# Recognition of a bacterial DUF5659 domain by a minibinder

The target is a bacterial DUF5659 domain-containing protein, and the sequence used here may represent a single domain of it. Its binding site combines helical surface, rich in aromatic and small aliphatic side chains, with a strand whose backbone is available for pairing.

Target sequence: MGSSNAPPSCDGNYRTSDIYFAAFLKTAGVTFIGTEVDEEDQRRTVFLFENTETMRDLRNKYFNRTAKVAALSYADEVKALKSMTFGGGRRQGGG

Starting sequence of the 82-residue minibinder: SAEEDDDGVTWELIAVLPPAEGEEDGEDGTKITPTIQRIKRRDGKEEVEDKVAPNVDALRALAAESPSISDRTVDAVAELLQ

The two are predicted to dock like this:
């Protein structure tokens, strides 16, 4: 019952697999900690952020449909996070 | 990115998240409503005018009216809309 409200680990991290919400948090300046592989689906990437009052305020703005961000920064962050997912980087042979 | 011209007008391309209910998304997976903001700053006051670009065609048409918005910015956002 704790995974939806407060993760049992209580490591101070906020976890989301929603790439577009994660990109919003990164663009808005919430500290991005890294990624994890989803325990239930190893092809799914989970993005980790610091769980601060600022992050929670930004989350409210996002889900109230009042969030605005610089479009270039957001587009760049979406692309970056997609490249971290299983489907975004299938072949990494070229440079 | 924002750039101020001779009239004190700044053009910004912003993403409004998530799309408002009932707005056209363009294609599956679209999670933003691109909006070009026209900001006038005079005597410490701001006037903001928003124009919404729900798809790539609309985005490019609006960007053509907003020369201070870089091609890189438009291309990056257009890619996101697709």
């Amino acid at each position: 019952m704790g995974s939806s409200n407060a993760p049992p680990s209580c490591d101070g991290n906020y976890r989301t697999s929603d790439i577009y919400f994660a990109a919003f948090l990164k663009t808005a300046g919430v500290t991005f900690i890294g990624t994890e592989v989803d325990e239930e689906d190893q092809r799914r990437t989970v993005f980790l952020f610091e769980n601060t009052e600022t992050m929670r305020d930004l989350r409210n703005k996002y889900f109230n449909r009042t969030a605005k961000v610089a479009a270039l920064s957001y587009a760049d962050e979406v692309k970056a996070l997609k490249s971290m997912t299983f489907g975004g980087g299938r072949r990494q042979g070229g440079g | 990115s924002a750039e101020e011209d001779d009239d004190g007008v700044t053009w910004e391309l912003i993403a409004v998240l998530p799309p408002a209910e009932g707005e056209e998304d363009g294609e599956d997976g679209t999670k933003i409503t691109p909006t070009i903001q026209r900001i006038k700053r005079r005597d410490g006051k701001e006037e903001v005018e928003d124009k919404v670009a729900p798809n790539v065609d609309a985005l490019r048409a609006l960007a053509a009216e907003s020369p201070s918005i870089s091609d890189r910015t438009v291309d990056a956002v257009a890619e996101l809309l697709q």

In the starting complex, the binder's first strand runs along the target's backbone, with Leu13, Ala15 and Leu17 hydrogen-bonded to target Ala71, Val69 and Ala67, respectively. The side chain of binder Leu17 nestles among target Phe24, Tyr62, Val69 and Tyr74. The binder's second helix covers the neighbouring surface through Thr73, Val77, Glu79 and Leu80.

All structures and effects described here are a structural model's predictions, plausible but not checked by measurement. Each step edits the current lead, the best design up to that point, and is compared with it.

## The binder's second helix

The predicted binding call for L80R is a large loss. In the current lead, binder Leu80 rests on a hydrophobic patch formed by target Tyr74, Ala75 and Val78. With arginine there, the model finds no reliable arrangement of the complex. Burying a charged group on such a patch probably costs more in lost hydration than the surface can repay.

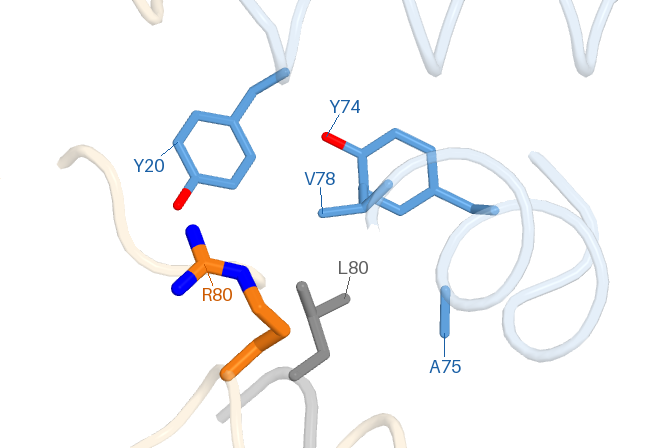
The L80R edit beside target Tyr20, Tyr74, Ala75 and Val78, with the old side chain gray, the new one orange and the target's residues blue. In every panel, a dashed line is a polar contact in that particular model; the discussion ignores those that don't recur across predictions.

The A76F variant, modelled with the target, is seemingly a much weaker binder. Binder Ala76 only grazes target Leu72 and Ala75, and with phenylalanine in its place the binder cannot be positioned with confidence. Light contact need not mean spare room: a methyl group may be what lets these helices approach closely.

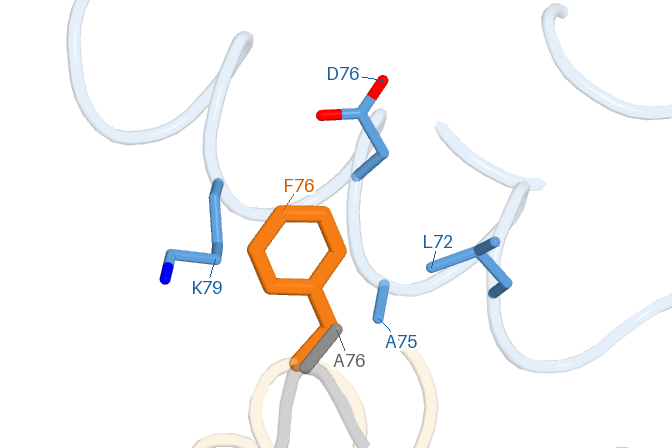
The A76F edit with target Leu72, Ala75, Asp76 and Lys79.

The V77L variant is expected to bind less avidly than the current lead. Binder Val77 sits against target Ala71, whereas the leucine variant has no dependable binding geometry. Both side chains are hydrophobic, so the likely difficulty is shape, with leucine reaching farther from the helix than the fit allows.

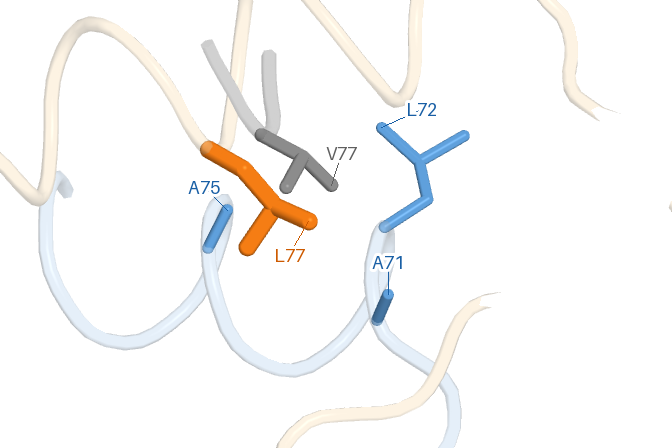
The V77L edit with target Ala71, Leu72 and Ala75.

For T73Y, the prediction is a major setback. The compact binder Thr73 leans on target Leu72, and tyrosine leaves the placement of the binder uncertain. An aromatic ring can pair well with leucine, but this one may be too large for the space.

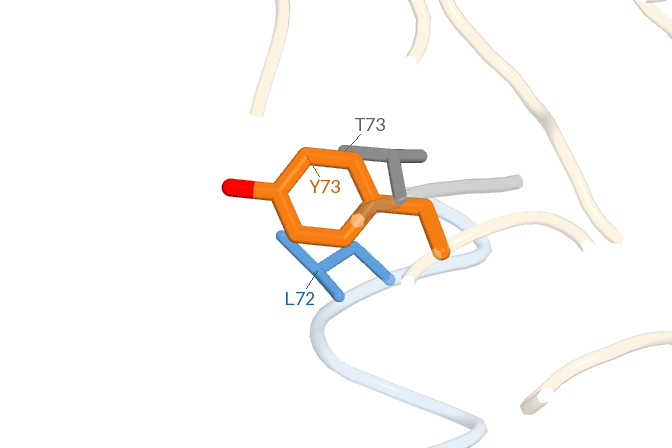
The T73Y edit beside target Leu72.

The computed call for A76Q is a loss. Glutamine replaces the alanine that brushes target Leu72 and Ala75, and again no trustworthy complex emerges. Since a flexible polar side chain and a rigid aromatic one both fare worse here, size is the simplest shared explanation. The starting design remains the current lead.

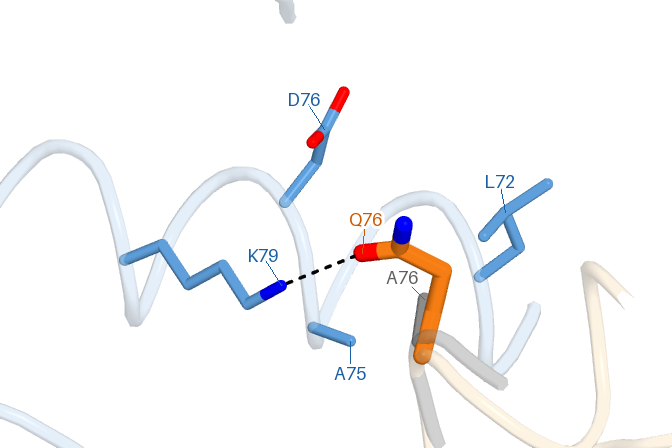
The A76Q edit with target Leu72, Ala75, Asp76 and Lys79.

## The binder's first strand

Modelled in complex, the P18F variant appears to be a much stronger binder. Binder Pro18 touches target Tyr62 and Arg65, while Phe18 lies against Arg65 alone. The neighbouring binder Pro19 now meets target Tyr62 and Phe63, and binder Thr30 gains a hydrogen bond to target Asp18. Binder Leu17 loses its contact with target Val69, as does binder Thr73 with target Leu72.

An aromatic ring is a good partner for arginine, and removing a proline also frees the backbone, which may help Pro19 settle onto the target's rings. P18F is carried forward in the current lead.

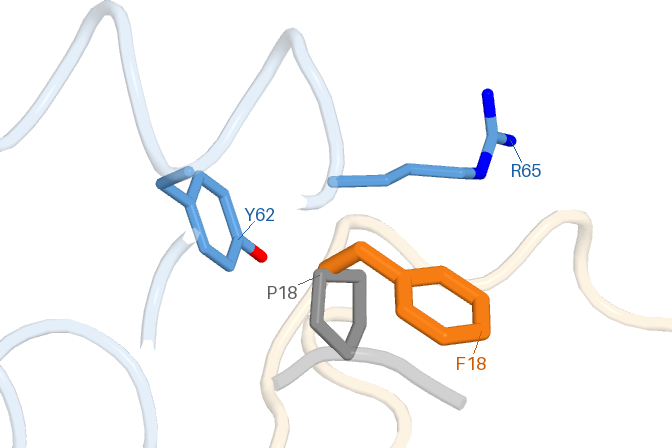
The P18F edit with target Tyr62 and Arg65.

The L13W variant is predicted to bind far less avidly than the current lead. Binder Leu13 meets target Ala71 with both a backbone hydrogen bond and its side chain, and tryptophan keeps only the hydrogen bond. Binder Thr30 also loses its hold on target Tyr20 and Tyr62, although binder Ile14 reaches target Val69 and Ile32 reaches Tyr62. The bulky indole may disturb how the binder sits.

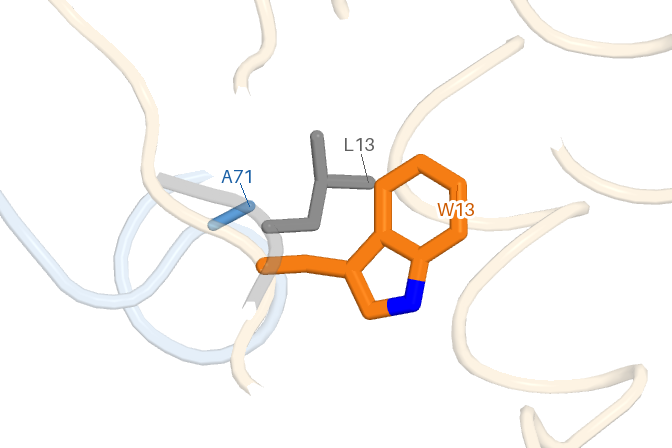
The L13W edit beside target Ala71.

In the model, L13R amounts to a severe setback. Arginine keeps neither of leucine's contacts with target Ala71, and the binder shifts. Binder Ile14 now pairs with Ala71, and Val16 replaces Ala15 opposite target Val69, so the strand has slipped by one residue. Backbone hydrogen bonds can form in either register, which suggests that side chains help decide between them.

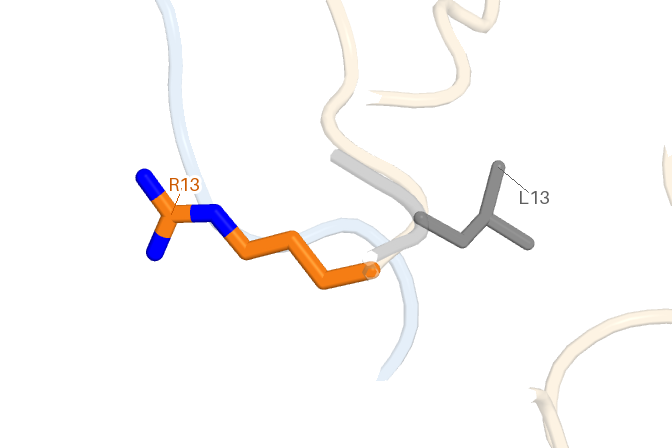
The L13R edit, with the old binder laid onto the new pose and no target residue near enough to be drawn.

The predicted call for I14P+A15L+F18R+E79D is a loss. Binder Leu15 keeps its backbone bond to target Val69 and extends its side-chain contact from Ala71 to Val69 and Tyr74. Pro14, however, gives up isoleucine's contact with target Lys68 and merely skims Val69. Arg18 no longer engages target Arg65, and the shorter Asp79 loses the salt bridge to target Lys79.

The backbone bond between binder Leu13 and target Ala71 also disappears, consistent with proline's poor fit in a paired strand. With the edits made together, the loss cannot be assigned to any one.

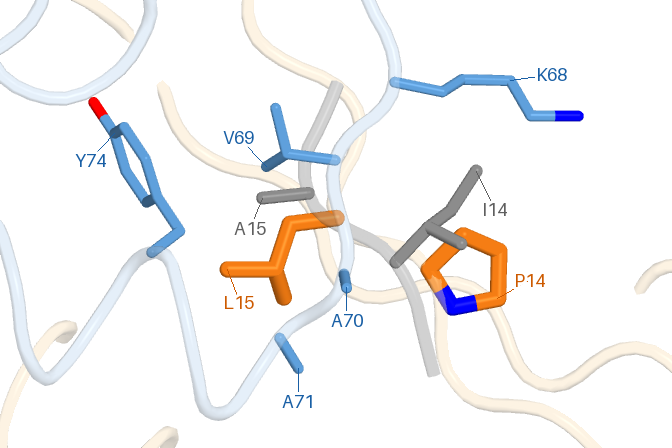
The A15L and I14P edits with target Lys68, Val69, Ala70, Ala71 and Tyr74.

The modelled L13F variant seems about equal to the current lead as a binder. Phenylalanine retains the backbone bond to target Ala71 but not leucine's side-chain contact. Binder Val16 gains target Lys68, Ile32 trades target Tyr74 for Tyr62, and Thr30 loses contacts with target Tyr20 and Tyr62. Several of these changes also occur with tryptophan, so they cannot alone explain that variant's large loss. Leu13 is retained.

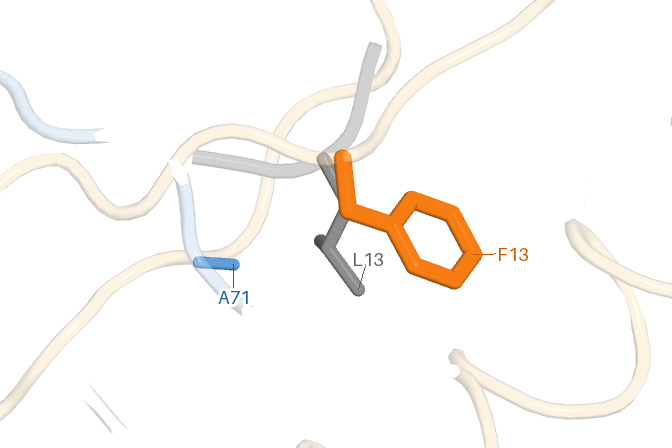
The L13F edit beside target Ala71.

The L13I variant is expected to bind much less avidly than the current lead. Isoleucine preserves both the backbone bond and the side-chain contact with target Ala71, so the contacts do not explain the result. Branching next to the backbone may matter, but that is conjecture.

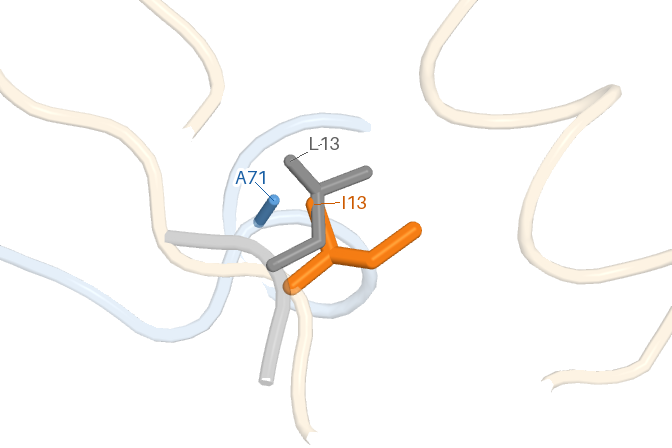
The L13I edit beside target Ala71.

For V16L, the computed result is an improvement. Binder Val16 lies at the fringe of target Ala67 and Lys68, whereas the longer leucine settles against Lys68, plausibly along the hydrocarbon part of its side chain. Binder Leu17 adds contacts with target Ala67 and Val69, and Pro19 with Arg65, while binder Thr30 loses its bond to target Asp18 and its packing against Tyr62. V16L joins P18F in the current lead.

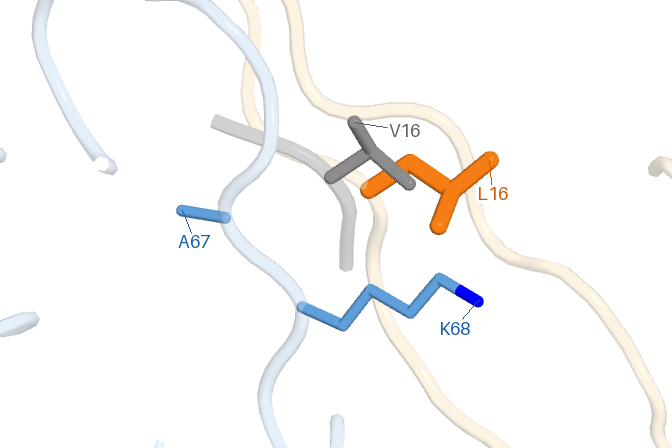
The V16L edit with target Ala67 and Lys68.

The modelled call for P19E is a large loss. Binder Pro19 contacts target Tyr62, Phe63 and Arg65, but glutamate keeps only Arg65. The binder shifts into the same slipped register seen with L13R, with Ile14 paired to target Ala71 and Leu16 to Val69. Proline's rigid, nonpolar ring probably suits the aromatic surface and helps fix the strand, a role that a negative charge near Arg65 does not replace.

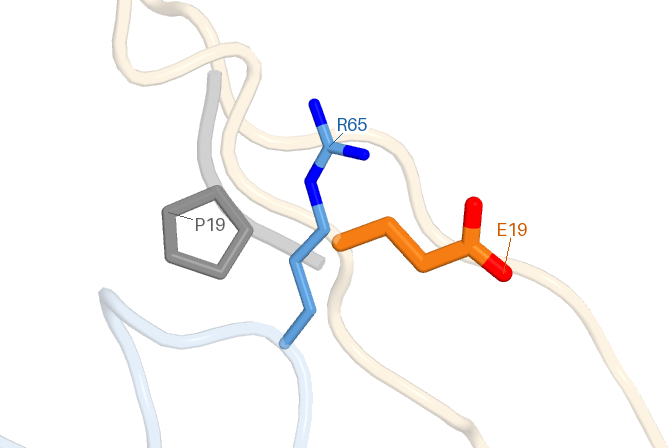
The P19E edit beside target Arg65, with the old binder laid onto the new pose.

## The strand and its adjoining loop

In the modelled complex, the A15V+L16V+E23A+D28E variant appears to be a stronger binder. Binder Val15 keeps alanine's backbone bond to target Val69 and its contact with Ala71, and also reaches Tyr74. Position 16 returns to valine, giving up the closer contact with target Lys68. In the loop, position 23 has no lasting target contact before or after, and position 28 moves from the edge of target Tyr20 to that of Ser17 and Asp18.

The unedited binder Asp25 now lies against target Tyr14, hydrogen-bonds to it and forms a salt bridge with Arg59. Some packing is lost, including that of binder Leu17 against target Val69 and Ile32 against Tyr20. Better filling at position 15 and a repositioned loop could both contribute, but no edit is isolated. The whole set passes into the current lead.

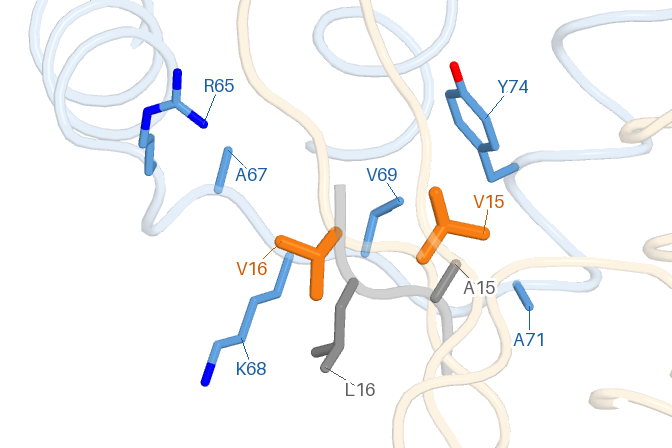
The A15V and L16V edits with target Arg65, Ala67, Lys68, Val69, Ala71 and Tyr74.

The L13A variant is predicted to bind less avidly than the current lead. Alanine keeps the backbone bond to target Ala71 but loses the side-chain contact. Despite small gains elsewhere, the loop loosens: binder Asp25 loses its salt bridge to target Arg59, and Gly26 its backbone bond to target Ser17. Phenylalanine gives up the same Ala71 contact without an evident penalty, so that contact alone does not account for the preferences at position 13.

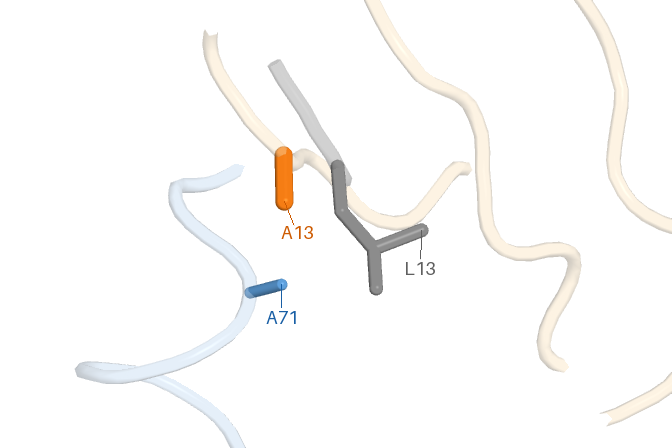
The L13A edit beside target Ala71.

For F18R+D25E+E46V+S68G, the prediction is a setback. Binder Arg18 trades phenylalanine's contact with target Arg65 for one with Thr66 and a backbone hydrogen bond to Tyr62. Glu25 preserves the hydrogen bond to target Tyr14 and the salt bridge to Arg59, but no longer lies against Tyr14. Binder positions 46 and 68 have no persistent target contact in either form.

Binder Leu17 also exchanges target Tyr62 for Val69. Both weaker variants containing F18R place a positive charge near target Arg65, so repulsion is plausible, though neither tests that edit alone. The current lead stands.

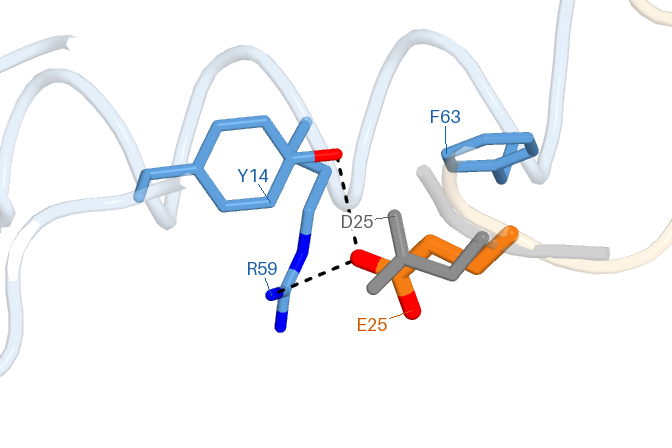
The D25E edit with target Tyr14, Arg59 and Phe63.

## The whole interface

The best design overall carries A15V+P18F+E23A+D28E. It is predicted to bind far better than the starting design, and its interface is modelled with confidence.

Final sequence: SAEEDDDGVTWELIVVLFPAEGAEDGEEGTKITPTIQRIKRRDGKEEVEDKVAPNVDALRALAAESPSISDRTVDAVAELLQ

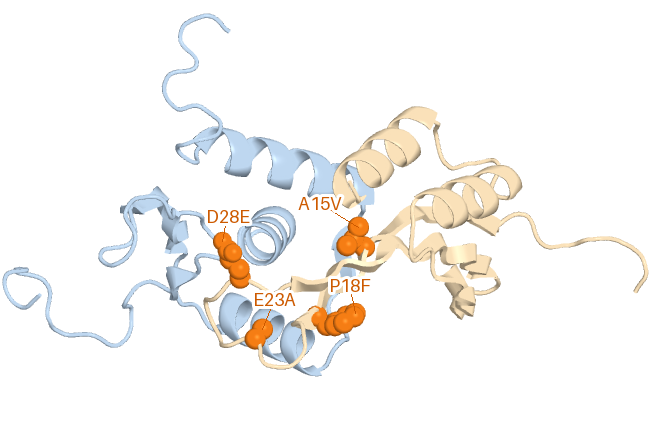
The final complex, with the target pale blue, the binder pale orange and the side chains that differ from the start shown as orange spheres.

The predictions favor a binder strand held in register, with positions 13, 15 and 17 bonded to the backbone of target Ala71, Val69 and Ala67. Position 13 suits leucine and tolerates phenylalanine, but not tryptophan, isoleucine, arginine or alanine. Valine at 15 and leucine at 17 supply hydrophobic contact around target Tyr74. Leucine at 16 helps as a single edit, although the best design has valine. Phenylalanine is favored at 18, against target Arg65, and proline over glutamate at 19, against Tyr62 and Phe63.

Beyond the strand, the favored design has polar contacts. Binder Asp25 engages target Tyr14 and Arg59, Gly26 bonds to Ser17, and Gly29 and Thr30 bond to Asp18.

On the helix, the predictions favor compact side chains at 73, 76 and 77 and a hydrophobic leucine at 80, with Glu79 paired to target Lys79. They argue against added bulk where the helices meet, a charge at 13, 19 or 80, and edits that let the strand slip.